Scientist: The target is a GIY-YIG domain-containing protein from the Microgenomates group, and its surface poses a mixed problem. Arginines and lysines crowd the site, which invites acids, yet a lone glutamate sits among them and would repel an acid placed too near. Between the charges lie aromatic rings and greasy side chains that want nonpolar partners. How does a small helical binder satisfy all of that? These are the two chains, each numbered from its first residue.

Target: MNKQWFVYVAKCKDNSLYTGITTNPKRRERQHNNLNGAKSVRGKLPVKIIYTERYPSQQEAAKRESTIKSWKREYKLKLVQRKLVKR
Starting binder: MAESLIFLTGLLLDFADMLAEDGGESEAEALRRFTAVARGRNPERRNRRLYRILESGRRRALRMRSEAERKRVARRALEEAARLSRRYLAEQ

Colleague: One caution first: structures and effects alike are computed, not measured, each effect coming from a comparison of how a structure prediction model scores the interfaces. The starting binder is our first baseline.

Scientist: Take T9A and G10D, neighbors on the binder's first helix. What do the old residues do?

Colleague: Thr9 has no lasting contact, and Gly10 only grazes the target's Tyr18, Arg28 and His32. Together the mutations are predicted to boost binding by a large margin, so this candidate becomes the baseline. Ala9 now packs against the target's Leu35, while Asp10 forms a salt bridge with Arg28 and hydrogen bonds with Tyr8 and His32, though it sits close to Glu65. An acid meeting a basic patch probably helps, but the pair doesn't show which mutation matters more.

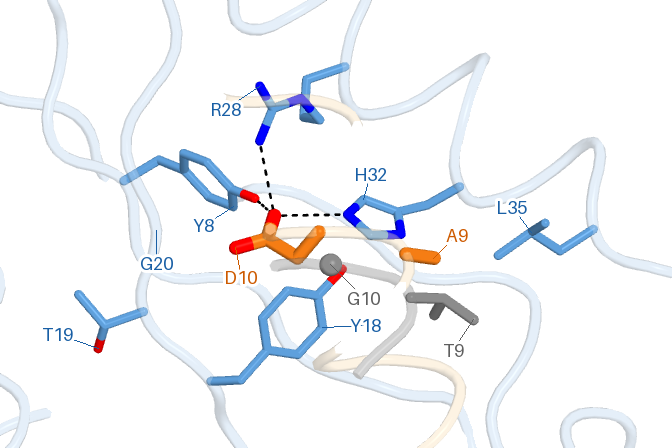
Close-up of T9A and G10D, with old side chains gray, new ones orange and target residues, including Arg28, His32 and Leu35, blue. The close-ups each come from a single predicted structure, whose polar contacts are dashed; the discussion ignores those that don't recur across predictions.

Scientist: Next, D17T on the first helix, with R70Q on the fourth.

Colleague: Asp17 is busy: it bridges to the target's Arg27 and Arg28, hydrogen-bonds with Thr22 and the backbone of Thr23, and packs on Trp5 and Thr23. Arg70 merely brushes Gln59. The predicted effect is strongly negative, and the baseline stays. Thr17 keeps only the Trp5 contact, while Gln70 gains a hydrogen bond with Gln58. The likeliest cause is the lost negative charge facing two arginines, though the mutations are not separated.

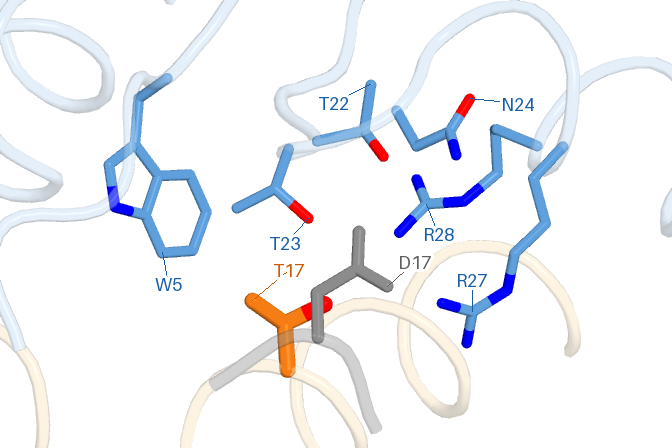
Close-up of D17T beside the target's Trp5, Thr22, Thr23, Arg27 and Arg28.

Scientist: What about F7H plus D14Q, both on the first helix?

Colleague: Phe7 packs on the target's Tyr18. Asp14 pairs with Arg28 but also lies near Glu65, a like charge. This candidate is predicted to strengthen binding, and it replaces the baseline. His7 still packs on Tyr18, and Gln14 gives up the salt bridge and rests on Ile21. Relief from the repulsion at Glu65 may be part of the gain, but F7H could contribute too.

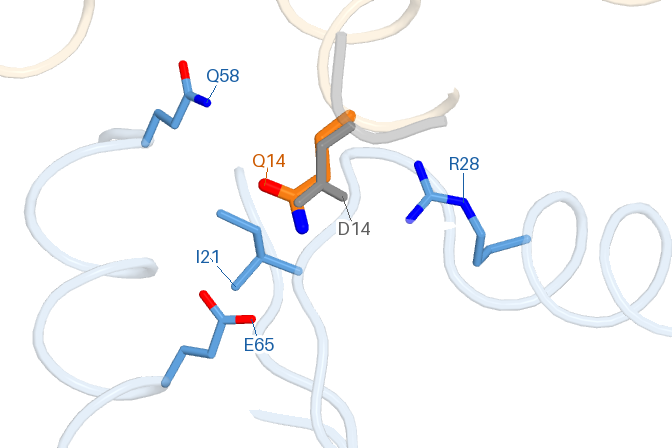
Close-up of D14Q with the target's Ile21, Arg28, Gln58 and Glu65.

Scientist: Then S4R, in the loop before the first helix, together with L13F on that helix.

Colleague: Ser4 barely reaches the target's Ser40. Leu13 packs on Arg28 and Gln31, and its backbone hydrogen-bonds to Arg28. The pair is predicted to be harmless, with binding about level, so the baseline is kept. Arg4 finds no stable partner, whereas Phe13 preserves the leucine's contacts and adds His32. Another large nonpolar side chain seems able to fill position 13.

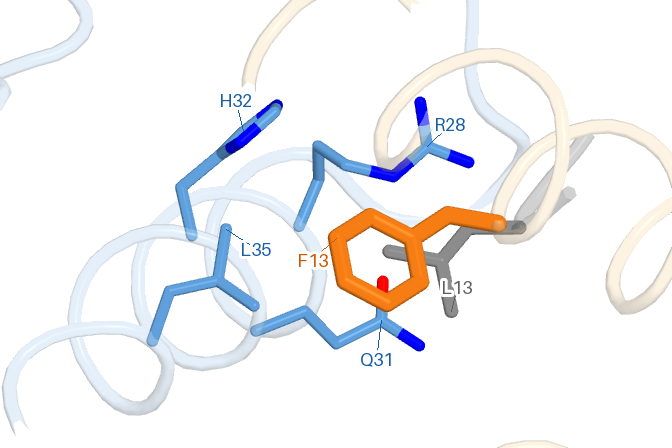
Close-up of L13F near the target's Arg28, Gln31, His32 and Leu35.

Scientist: And if position 13 loses its side chain altogether, with L13G alone?

Colleague: That strips away the packing on the target's Arg28 and Gln31 just described. L13G is predicted to weaken binding, and we keep the baseline. Gly13 retains the backbone hydrogen bond to Arg28, but nothing packs there, and Asp10 also loses its packing on His32. The missing nonpolar bulk is the natural explanation.

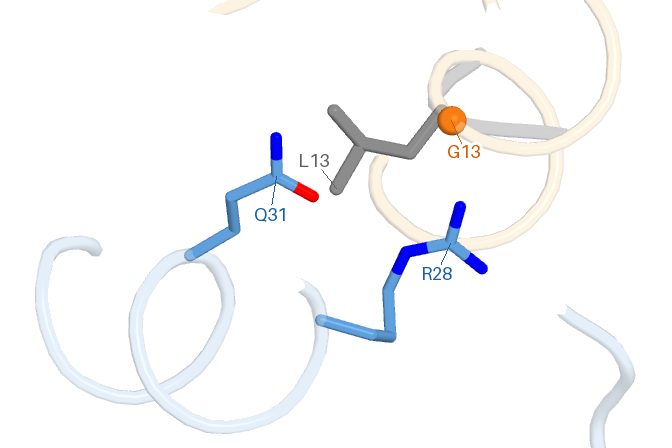
Close-up of L13G with the target's Arg28 and Gln31.

Scientist: Now A9L with D17N. Asparagine is nearly the same shape as aspartate, so is the charge dispensable?

Colleague: Ala9 packs on the target's Leu35. Asp17 holds its salt bridges to Arg27 and Arg28, and its hydrogen bonds and packing around Thr22, Thr23 and Trp5. The candidate is predicted to diminish binding greatly, leaving the baseline in place. Leu9 still touches Leu35, and Asn17 keeps most of the polar contacts, even bonding with Arg28, but both salt bridges vanish. Lost charge again looks costly, although the larger residue at position 9 may share the blame.

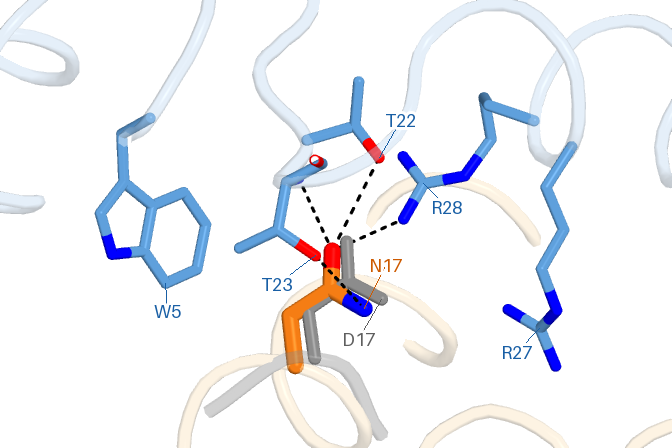
Close-up of D17N beside the target's Trp5, Thr22, Thr23, Arg27 and Arg28.

Scientist: Away from the first helix, try L62S on the third and R70S on the fourth.

Colleague: Leu62 packs on the target's Gln58 and Gln59; Arg70 just skims Gln59. The predicted effect is negative, and large. The baseline survives. The model can't place this candidate reliably, so there are no new contacts to interpret. Swapping a greasy leucine for a small polar serine is a plausible cause, but R70S comes along with it.

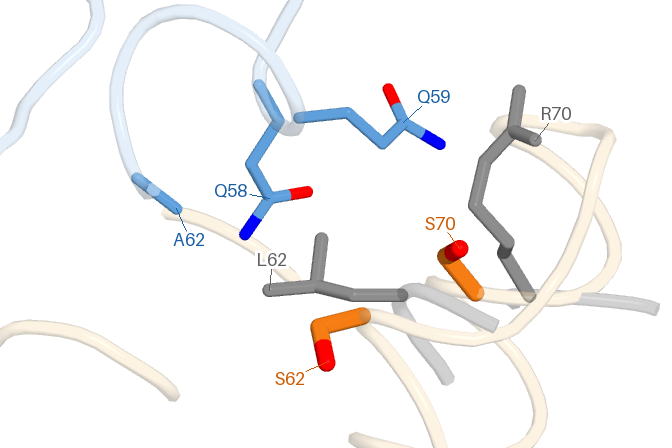
L62S and R70S laid onto the earlier design's pose, near the target's Gln58, Gln59 and Ala62.

Scientist: A9R and E27R add two arginines, on the first and second helices. Does the site accept them?

Colleague: Ala9 sits against the target's Leu35, and Glu27 hydrogen-bonds with Gln31. The double mutation is predicted to be very harmful, so the baseline remains. Again no dependable placement emerges. The probable trouble is more positive charge brought to an already basic surface, with the two arginines' shares unknown.

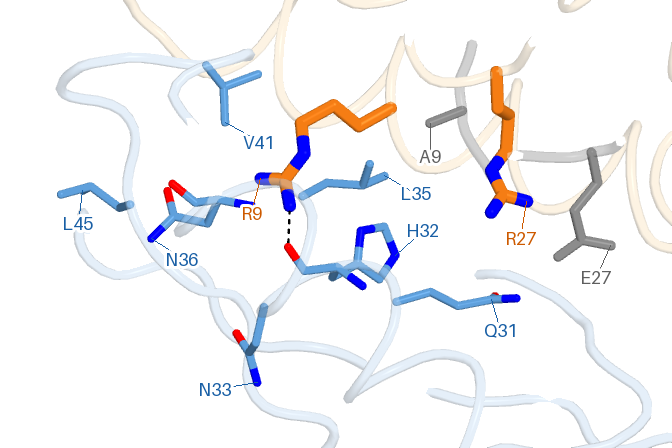
Close-up of A9R and E27R around the target's Gln31, His32, Leu35 and Val41.

Scientist: Methionine is also nonpolar. Do L13M and L62M pass?

Colleague: Leu13 covers the target's Arg28 and Gln31 and has that backbone hydrogen bond to Arg28; Leu62 covers Gln58 and Gln59. Binding is predicted to weaken, and the baseline holds. Met13 keeps the packing but loses the backbone bond, while Met62 even adds Ala62. That lost bond is the only visible deficit, so the contacts explain the result only in part.

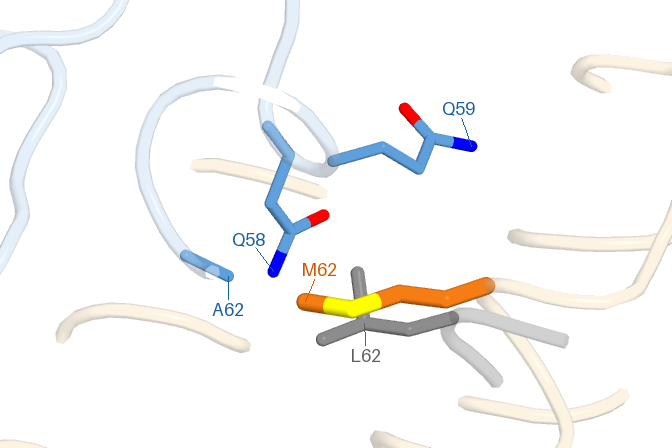
Close-up of L62M with the target's Gln58, Gln59 and Ala62.

Scientist: Consider V37I on the second helix and A61I on the third.

Colleague: Neither Val37 nor Ala61 has a lasting target contact. Even so, the pair is predicted to be helpful, and it becomes the baseline. Ile37 still touches nothing, and Ile61 only grazes Gln58 and Gln59. Elsewhere, the binder's Thr35 now packs on the target's Ala38, and Leu62 on Ala62. Added nonpolar bulk may help indirectly, but the contacts don't settle it.

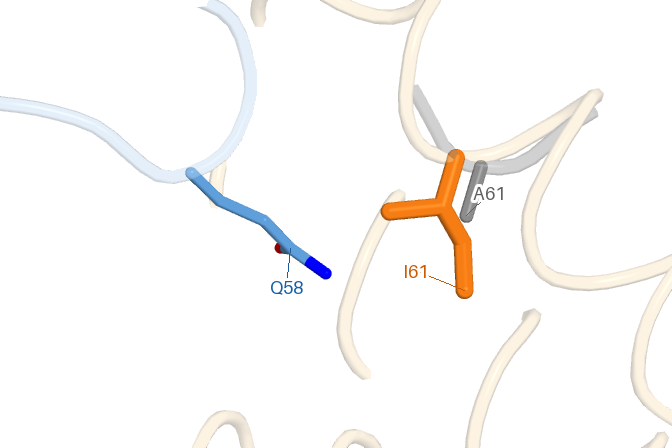
Close-up of A61I near the target's Gln58.

Scientist: I6N and L62T both put polar groups where greasy ones were.

Colleague: Ile6, on the first helix, packs on the target's Tyr18 and Lys44, and Leu62 on Gln58, Gln59 and Ala62. The candidate is predicted to weaken binding severely; the baseline is unchanged. No trustworthy pose comes back. Losing nonpolar cover at two places fits the drop, without telling us which loss weighs more.

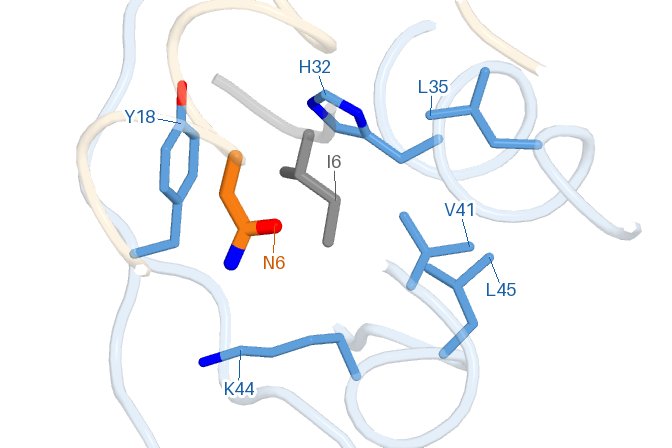
I6N laid onto the earlier design's pose, near the target's Tyr18, Val41, Lys44 and Leu45.

Scientist: Then M64I, in a loop, with R70K.

Colleague: Both old residues only brush the target's Gln59. The mutations are predicted to be harmless, making no real difference, and the baseline stands. Ile64 and Lys70 touch Gln59 just as lightly, and each swap preserves the side chain's general character.

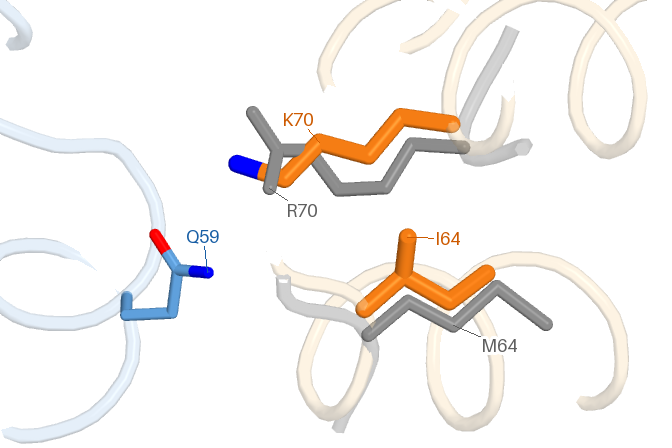
Close-up of M64I and R70K with the target's Gln59.

Scientist: What if D10G returns position 10 to glycine?

Colleague: Asp10 has plenty to lose: a salt bridge with the target's Arg28, hydrogen bonds with Tyr8, Tyr18 and His32, and packing on the last two. It also sits near Glu65. Yet D10G is predicted to boost binding, and it becomes the baseline. Gly10 only skims Tyr18, Arg28 and His32, but the binder's Ser4 now packs on Lys44, Leu5 on Leu35 and Ile6 on Leu45. Arg58 loses its salt bridge with Glu65, and Leu62 its packing on Gln58 and Gln59. Removing an acid from beside Glu65 may contribute, though the contacts alone wouldn't forecast a gain.

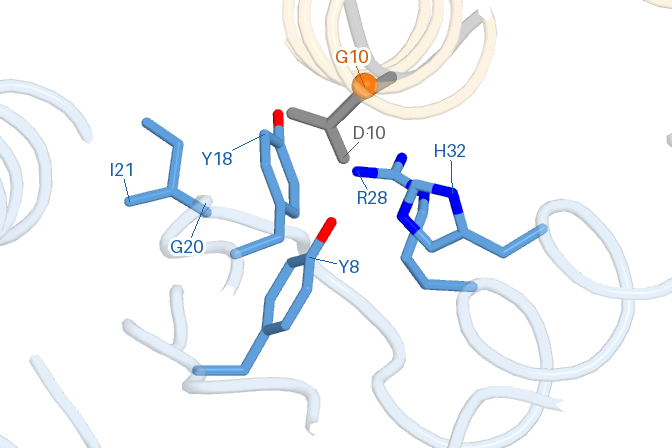
Close-up of D10G with the target's Tyr8, Tyr18, Arg28 and His32.

Scientist: And M1Q, at the very start of the chain?

Colleague: Met1 has no lasting contact. The predicted effect is neutral, so the baseline carries on. Gln1 doesn't touch the target either; the only shift is that the binder's Arg58 now packs on Lys69. A residue away from the interface has little to change.

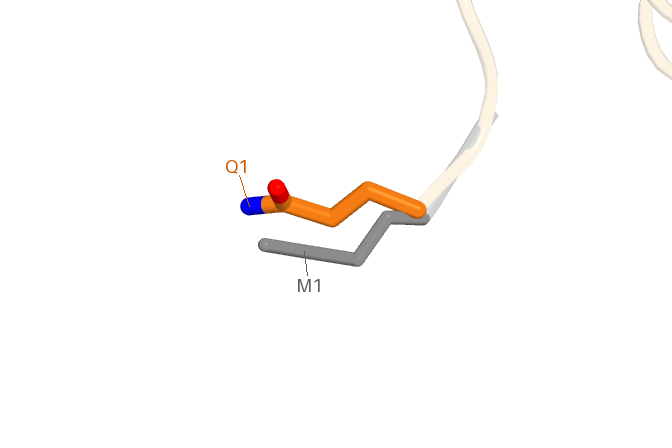
Close-up of M1Q, with no target residue near enough to be drawn.

Scientist: M18V trims a side chain on the first helix.

Colleague: Met18 packs on the target's Trp5 and Gln58. M18V is predicted to diminish binding, and the baseline is retained. Val18 reaches only Trp5. Leu31 and Leu62 pick up packing on Leu35 and on Gln58 and Gln59, but Ser4, Leu5 and Ile6 lose the contacts they gained with D10G. The shorter side chain probably covers too little.

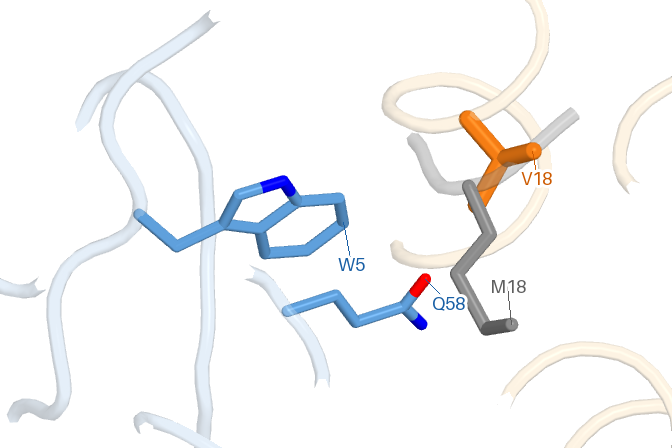
Close-up of M18V with the target's Trp5 and Gln58.

Scientist: Last question on mutations: G10D and L13G together?

Colleague: Gly10 only grazes the target, while Leu13 packs on Arg28 and Gln31. The combination is predicted to be strongly harmful, and the baseline stays. Asp10 regains its salt bridge with Arg28 and a hydrogen bond with Tyr8, but again lies near Glu65. Gly13 keeps just the backbone bond to Arg28, and Ser4, Leu5 and Ile6 each lose a contact. The missing leucine bulk likely hurts, as it does in L13G alone, and the restored salt bridge doesn't make up for it.

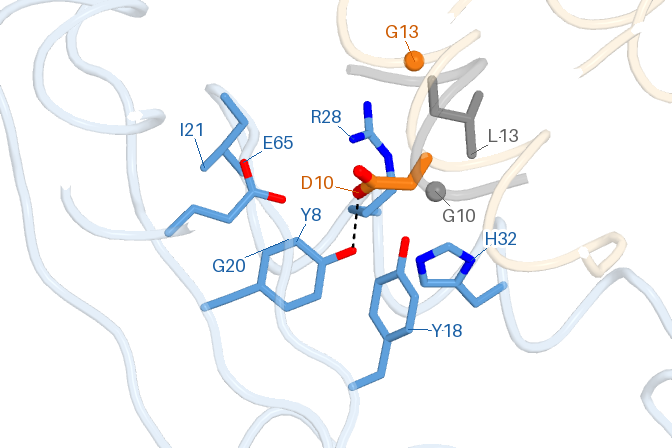
Close-up of G10D and L13G with the target's Tyr8, Tyr18, Arg28 and Glu65.

Scientist: So which design stands at the end?

Colleague: The one that D10G produced. It carries F7H, T9A, D14Q, V37I and A61I, with glycine at position 10 as at the start, and is predicted to bind far better than the starting design.

Final binder: MAESLIHLAGLLLQFADMLAEDGGESEAEALRRFTAIARGRNPERRNRRLYRILESGRRRILRMRSEAERKRVARRALEEAARLSRRYLAEQ

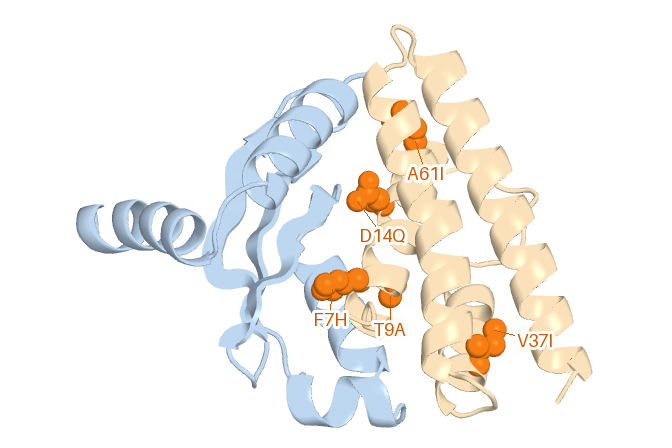
The whole final complex, target pale blue and binder pale orange, with side chains that differ from the start shown as orange spheres.

Scientist: What, then, does this target want from a binder?

Colleague: The predictions favor a first helix that does most of the work. Position 17 wants an acid facing the target's Arg27 and Arg28; both neutral replacements come out far worse, though each has a companion mutation. Position 13 wants nonpolar bulk: glycine alone is harmful, phenylalanine seems tolerable, and methionine is doubtful. Position 18 favors methionine over the shorter valine. Position 6 appears to want a greasy residue, as does position 62 on the third helix, but their polar swaps were never tested alone. Alanine suits position 9, where leucine and arginine appear only in losing pairs.

Acids need care near the target's Glu65: glycine beats aspartate at position 10 in the later background, and glutamine at 14 arrives in a winning pair. Avoid adding positive charge to this basic surface, and don't judge by contact alone, since D10G gives up a salt bridge and is still predicted to help.